Q: A phenylalanine on a helix of this bacterial toxin sits against the framework of a nanobody. What else makes up their interface?

Toxin target: MPDTPSFFVHEKADSDLEVIFDYSVERFGFSRAVNYVRAIEAMFNELASNPGSGKSFDPHRPHYLLKRVESHFIYYGVCENGIEVFRILHERMLPSRHLTGDLS

Starting nanobody: EVQLVESGGRLVRTGGSLRLSCAASGFPGDEFVMGWFRQAPGKEREVVAAIFIGIGIIWHADFVKGRFTISRDNAKNTVYLQMNSLKPEDTAVYYCAAEDLDDDDNDDDEIYYWGQGTQVTVSS

Structure prediction before any mutation:
């Protein structure tokens, strides 16, 4: 039986999720906001099962990857049995401005 | 089958406090969202607060921030709504609601499980 890959959500990414949900409720209503968070979590599970499917975004940090979900990018690193999620940033945000604290 | 049982609604005076409880049973998985909705006479049902079990997001509607707090009992699937500084406009039937986050068949935009409601009346 294969081991079940897992994901770990860092504190800043956890806060990103809360901000995303709050904004989504305001813009789209509660039910659609719940579905948005479900889509993000489903992508965490997909990435945990296939960590290399993301794209490199910083040539100075080649083991850090990103993957799109809806209008956001998940910024994550590969672990021995899954992934760790550092940030979840809107697609129009500049990663260098928002990742320095998490990746340093 | 999922069942949600609310309790704790009663008559209180303006400025008073009240704690609502929602006991949940029958969920097949460990990840779901539970929330409190309310419906005043002649008004549409509106979401008050929610908590994601599993991923851990806690959310409150702006009209209750600072006054109401959603929480849960980690040992049980019981969710609470602590209601402080109550106003007459908080008078409503309060409903517990839930959606199973592990169920791939839930791709529409609606909450699937509802309690029967508990009446909160805030007097002047």

A: That residue is target F30. Nearby, the binder's CDR2 covers a hydrophobic patch of target L17, F21, V34 and V37, while its acidic CDR3 meets target R32, N35 and R38. Numbering runs sequentially along each chain, not by an antibody scheme. All structures and binding effects here are computed, not measured.

Q: The first step is I55D, replacing an isoleucine that rests on target L17 and E41. What happens?

A: It is predicted to destabilize the complex greatly, leaving no reliable pose. Aspartate probably loses hydrophobic contact and repels E41.

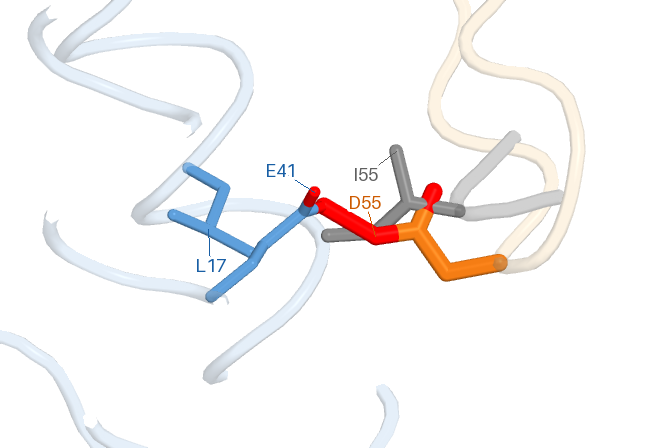
I55D beside target L17 and E41, with the old side chain gray, the new one orange and target residues blue. These views use one predicted model apiece and draw its polar contacts as dashes; the discussion ignores those that don't recur across predictions.

Q: What about E31D with A50L? Binder E31 lies near the like-charged target E41, and A50 touches target F30.

A: The pair is predicted to bind far worse, with no clear placement. Leucine may crowd F30, but neither change is tested alone.

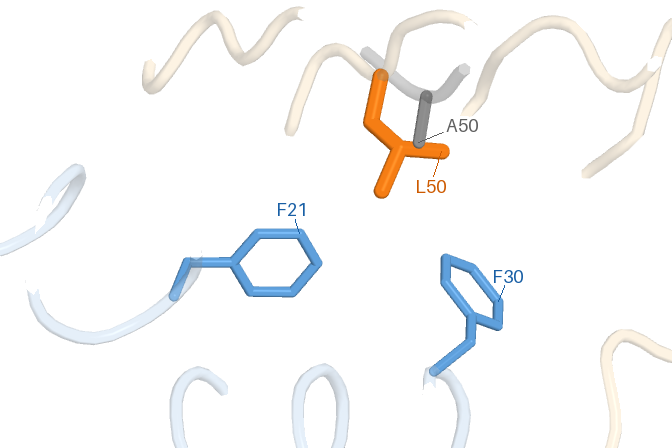
A50L near target F21 and F30.

Q: And F52T with D109F? F52 covers target F21, V34 and V37, while D109 salt-bridges target R32 and hydrogen-bonds to S31 and N35.

A: Predicted binding is much worse, and the pose is uncertain. Losing either the aromatic cover or the polar bonds could be responsible.

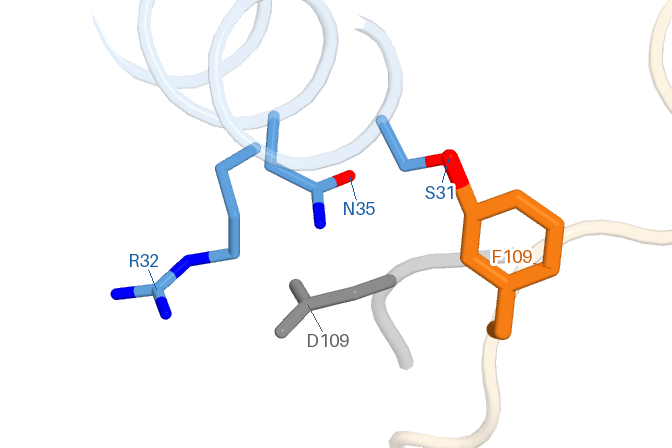
D109F near target S31, R32 and N35.

Q: Suppose F52T comes with I57L and L101F? I57 contacts target L17, E18, F21 and V37, and L101 grazes target V34 and R38.

A: The modelled complex is strongly destabilized, with no convincing arrangement. F52T, shared with the previous step, is a suspect.

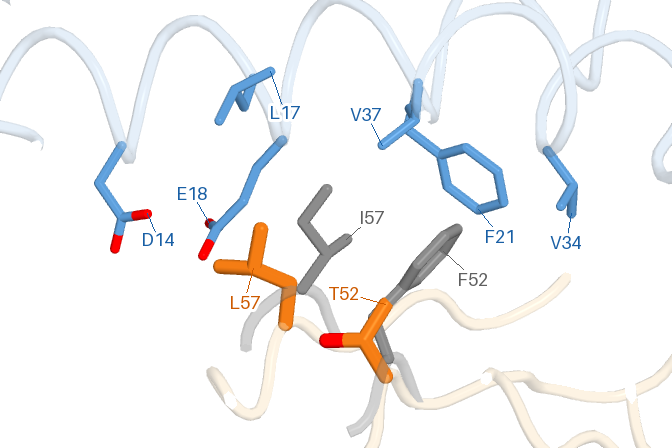
I57L and F52T overlaid on the earlier pose, near target L17, F21, V34 and V37.

Q: Next come I57Y, W59I and D109E. W59 lies on target F21 and V25 and hydrogen-bonds to D22. What follows?

A: This variant is predicted to bind far worse and finds no dependable pose. Isoleucine lacks tryptophan's broad ring and hydrogen-bond donor, though the other changes may contribute.

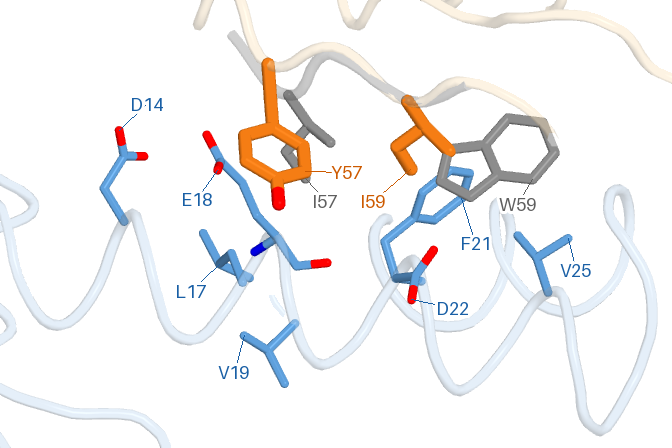
I57Y and W59I overlaid on the earlier pose, near target L17, F21, D22 and V25.

Q: What of W59L with N106Q, where N106 only brushes target N35 and R38?

A: A large destabilization is predicted, again without a settled pose. Since N106 does so little, the missing tryptophan is the likelier cause.

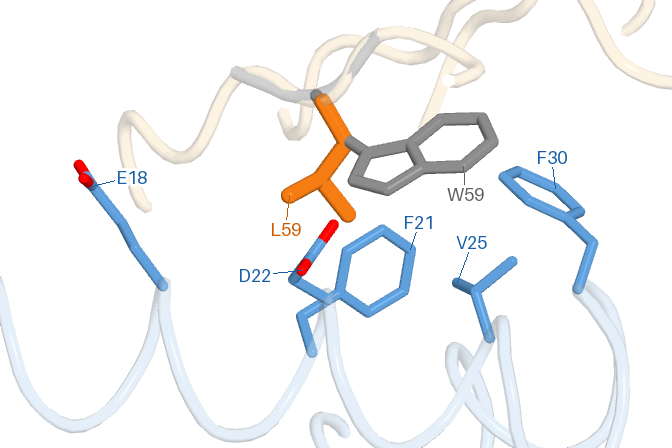
W59L overlaid on the earlier pose, near target F21, D22 and V25.

Q: How do I57T and D109E fare, altering the contacts with the hydrophobic patch and target R32?

A: Predicted binding is about unchanged, so the start remains the best design so far. T57 keeps only target L17, and E109 has no stable contact, while binder Y112 picks up target F30 and S31. The R32 salt bridge appears dispensable.

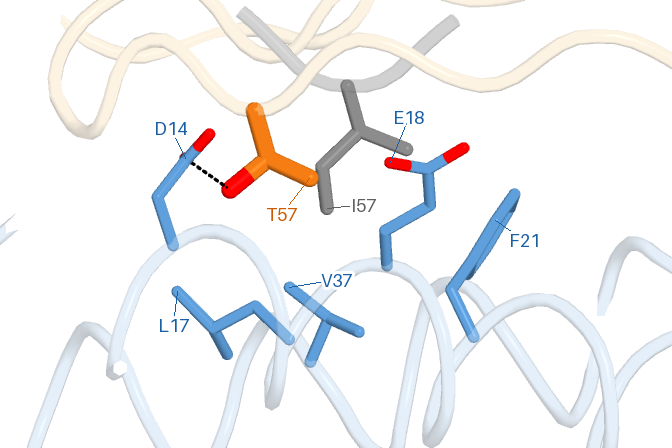
I57T near target L17, E18, F21 and V37.

Q: E99 forms a salt bridge with target R38, which L101 hardly reaches. What do E99L and L101F do?

A: They are predicted to stabilize the complex, and both are kept. The pose shifts, F101 lies against R38, and binder E31 hydrogen-bonds to target N45, while L99 only skims target F30 and V34. An aromatic face may suit this arginine, although the changes are not separated.

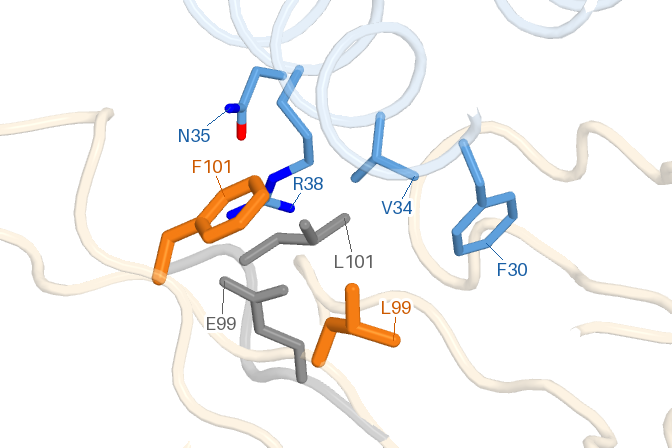
L101F and E99L near target F30, V34 and R38, with the old binder overlaid on the new pose.

Q: And N106T, at a position now without lasting target contact?

A: It makes no real difference to predicted binding and is not kept. Threonine makes no lasting contact either.

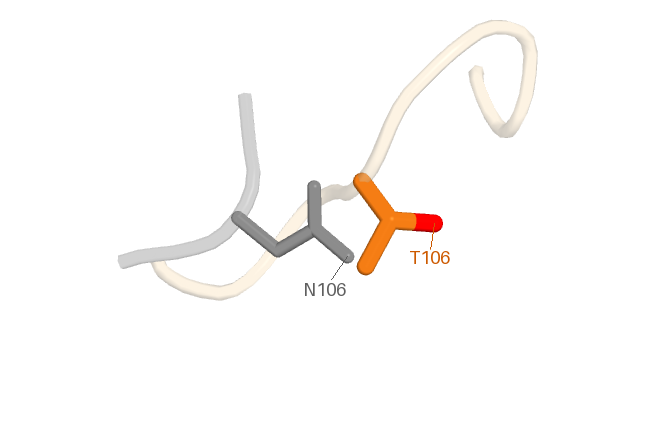
N106T, with the old binder overlaid on the new pose and no target residue close enough to draw.

Q: The next step pairs G54K with D100L. G54 scarcely meets target E41, and D100 has no regular partner. What results?

A: The design is predicted to bind better, and both carry forward. K54 reaches target F7 and hydrogen-bonds to N45, while L100 stays unengaged. Lysine's long, amine-tipped chain plausibly helps, but removing an acid might too.

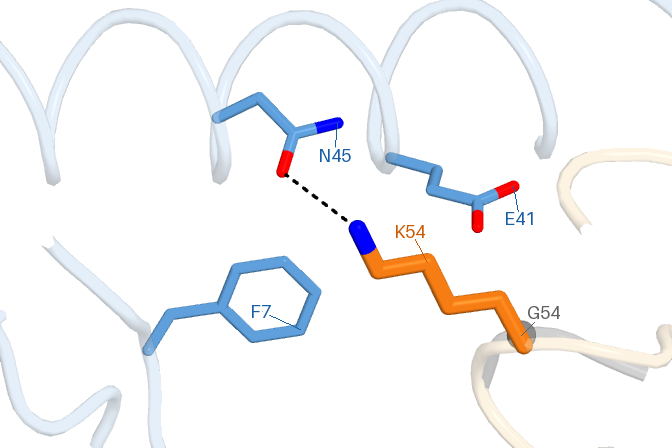
G54K near target F7, E41 and N45.

Q: What about V33L, I55L and N106T together? V33 just grazes target V34, I55 now touches target F7 and E41, and N106 is still free.

A: Stabilization is predicted, making this the best design so far. L33 contacts target F30 and V34, L55 adds target F44, and T106 remains free. The leucines probably fill hydrophobic space more fully.

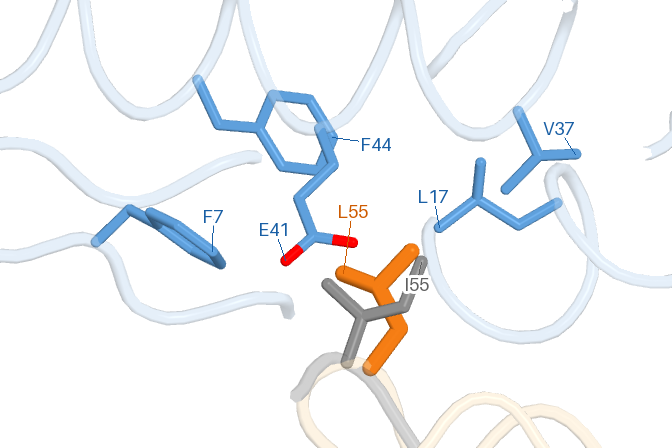
I55L near target F7, L17, E41 and F44.

Q: Then K54R with W59L? K54 lies along target F7 and E41, and W59 covers target F21, V25 and F30 while bonding to D22.

A: Much worse binding is predicted. The pose moves, and although R54 salt-bridges E41, L59 touches only target E18 and F21. The new charge pair apparently cannot make up for the lost ring.

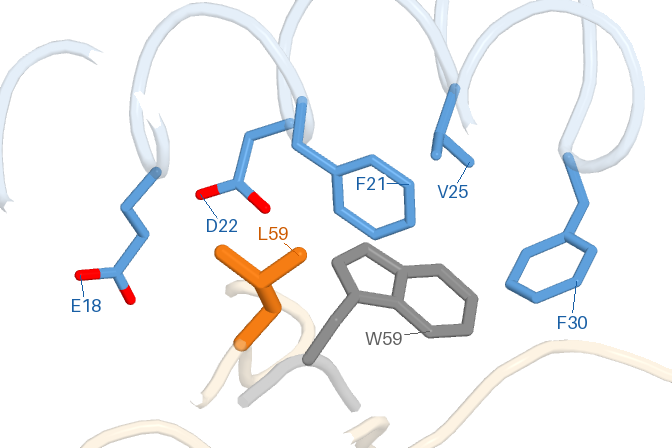
W59L near target E18, F21, D22, V25 and F30.

Q: What does I57L do alone? At this point I57 touches target L17 and E18.

A: It is predicted to stabilize the complex and is retained. L57 holds those contacts and adds target F21 and V37, so leucine's branching, farther from the backbone, seems to fit better. A change from a losing combination can still help in another setting.

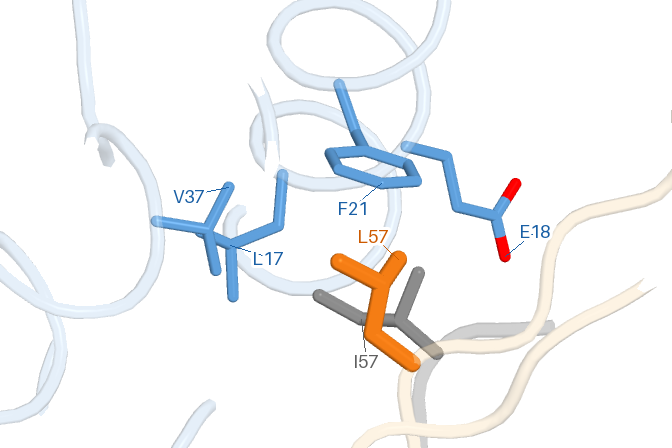
I57L near target L17, E18, F21 and V37.

Q: And W59I with F101Q? W59 has the same partners as before, and F101 rests on target R38 and E41.

A: The complex is predicted to be far less stable. I59 retains only target F21, and Q101 only R38. Both lost rings may matter, though every replacement of W59 has accompanied a large drop.

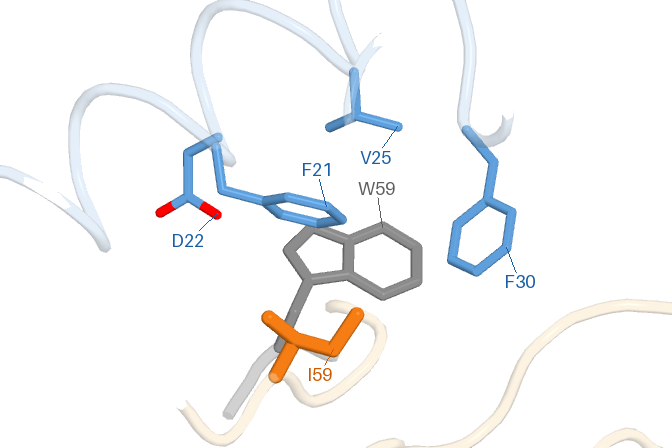
W59I near target F21, D22, V25 and F30.

Q: How about E31F, L55Y and L57Y? E31 bonds to target N45, L55 contacts target F7, L17, E41 and F44, and L57 sits on the hydrophobic patch.

A: Together they are predicted to bind far worse. F31 has no steady partner. Y55 and Y57 hydrogen-bond to target E41 and D22 respectively, but give up hydrophobic contacts, suggesting that tyrosine is too bulky or polar here.

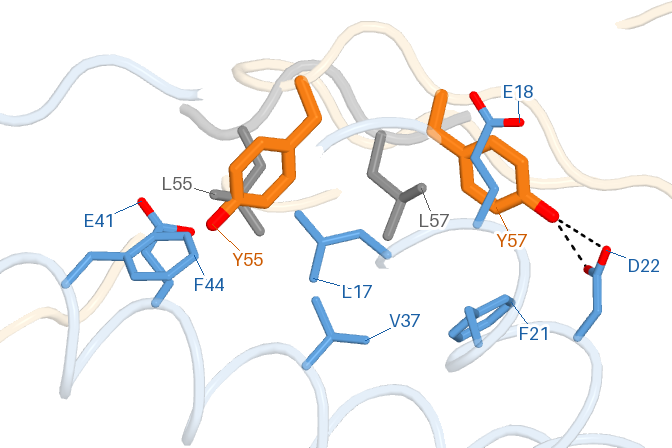
L55Y and L57Y near target L17, F21, D22, E41 and F44.

Q: Both E31 and K54 hydrogen-bond to target N45. What comes of E31I and K54S?

A: Predicted stability stays about level, and neither is adopted. Both bonds vanish, while binder F32 gains target V34, V37 and R38. That packing, or relief of repulsion from target E41, may compensate.

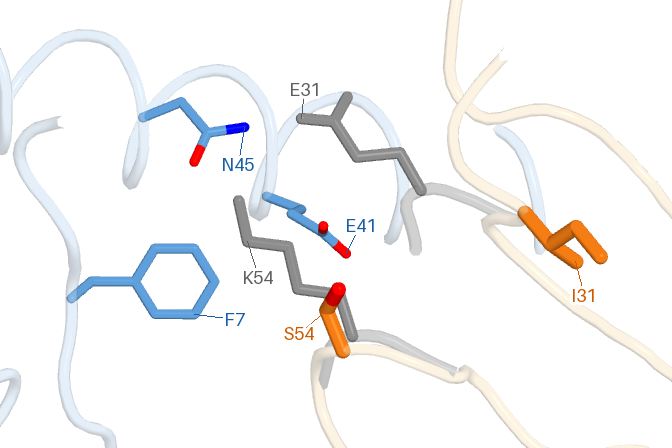
K54S and E31I near target F7, E41 and N45.

Q: What about F52M with K54R? F52 still covers target F21, V34 and V37, and K54 meets target F7, E41 and N45.

A: The variant is predicted to bind worse. M52 keeps only V37, R54 loses the N45 bond, and binder W59 loses its bond to target D22. Methionine probably covers the patch less well than a flat ring.

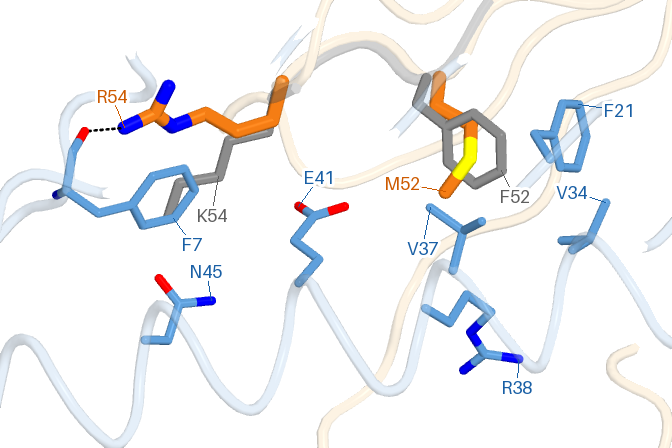
F52M and K54R near target F7, F21, V34, V37 and N45.

Q: And F52T by itself, replacing that same ring?

A: It is predicted to destabilize the complex severely. T52 makes no persistent contact, presumably being too short. This change alone could account for the earlier drops involving it.

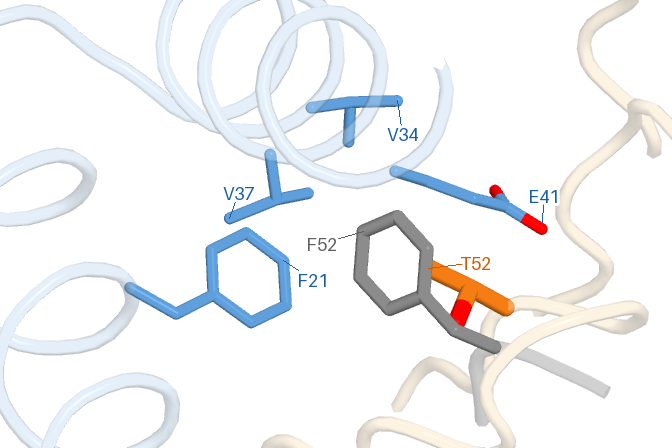
F52T near target F21, V34 and V37.

Q: Which design comes out best overall?

A: The one carrying V33L, G54K, I55L, I57L, E99L, D100L, L101F and N106T. It is predicted to bind far better than the start, with a confidently modelled interface.

Final nanobody: EVQLVESGGRLVRTGGSLRLSCAASGFPGDEFLMGWFRQAPGKEREVVAAIFIKLGLIWHADFVKGRFTISRDNAKNTVYLQMNSLKPEDTAVYYCAALLFDDDDTDDDEIYYWGQGTQVTVSS

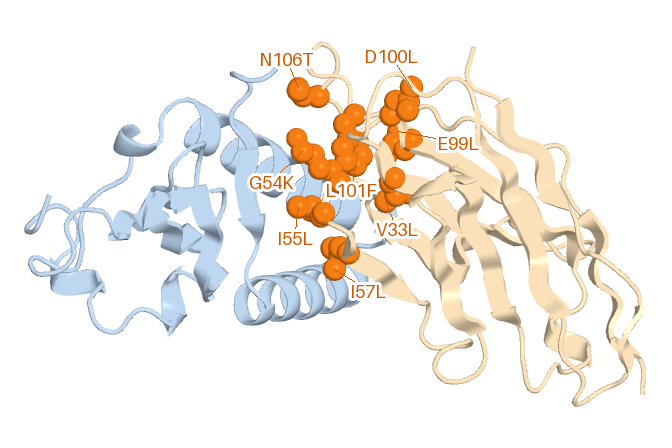
The final complex, with the target pale blue, the binder pale orange and side chains that differ from the start as orange spheres.

Q: So what does this target want from a binder?

A: The predictions favor a hydrophobic CDR2, with aromatic F52 over target F21, V34 and V37, and W59 spanning target F21, V25 and F30 while bonding to D22. They favor leucines at binder 55 and 57, the first reaching target F7 and F44, the second L17, F21 and V37. Binder L33 on target V34, K54 by target F7 and N45, and F101 on target R38 also appear useful, though each arrives with other changes.

They disfavor shrinking F52 or W59 and placing an acid at 55. Less certainly, they disfavor tyrosines at 55 and 57 or extra bulk at 50. Close nonpolar fit seems to count for more here than individual salt bridges.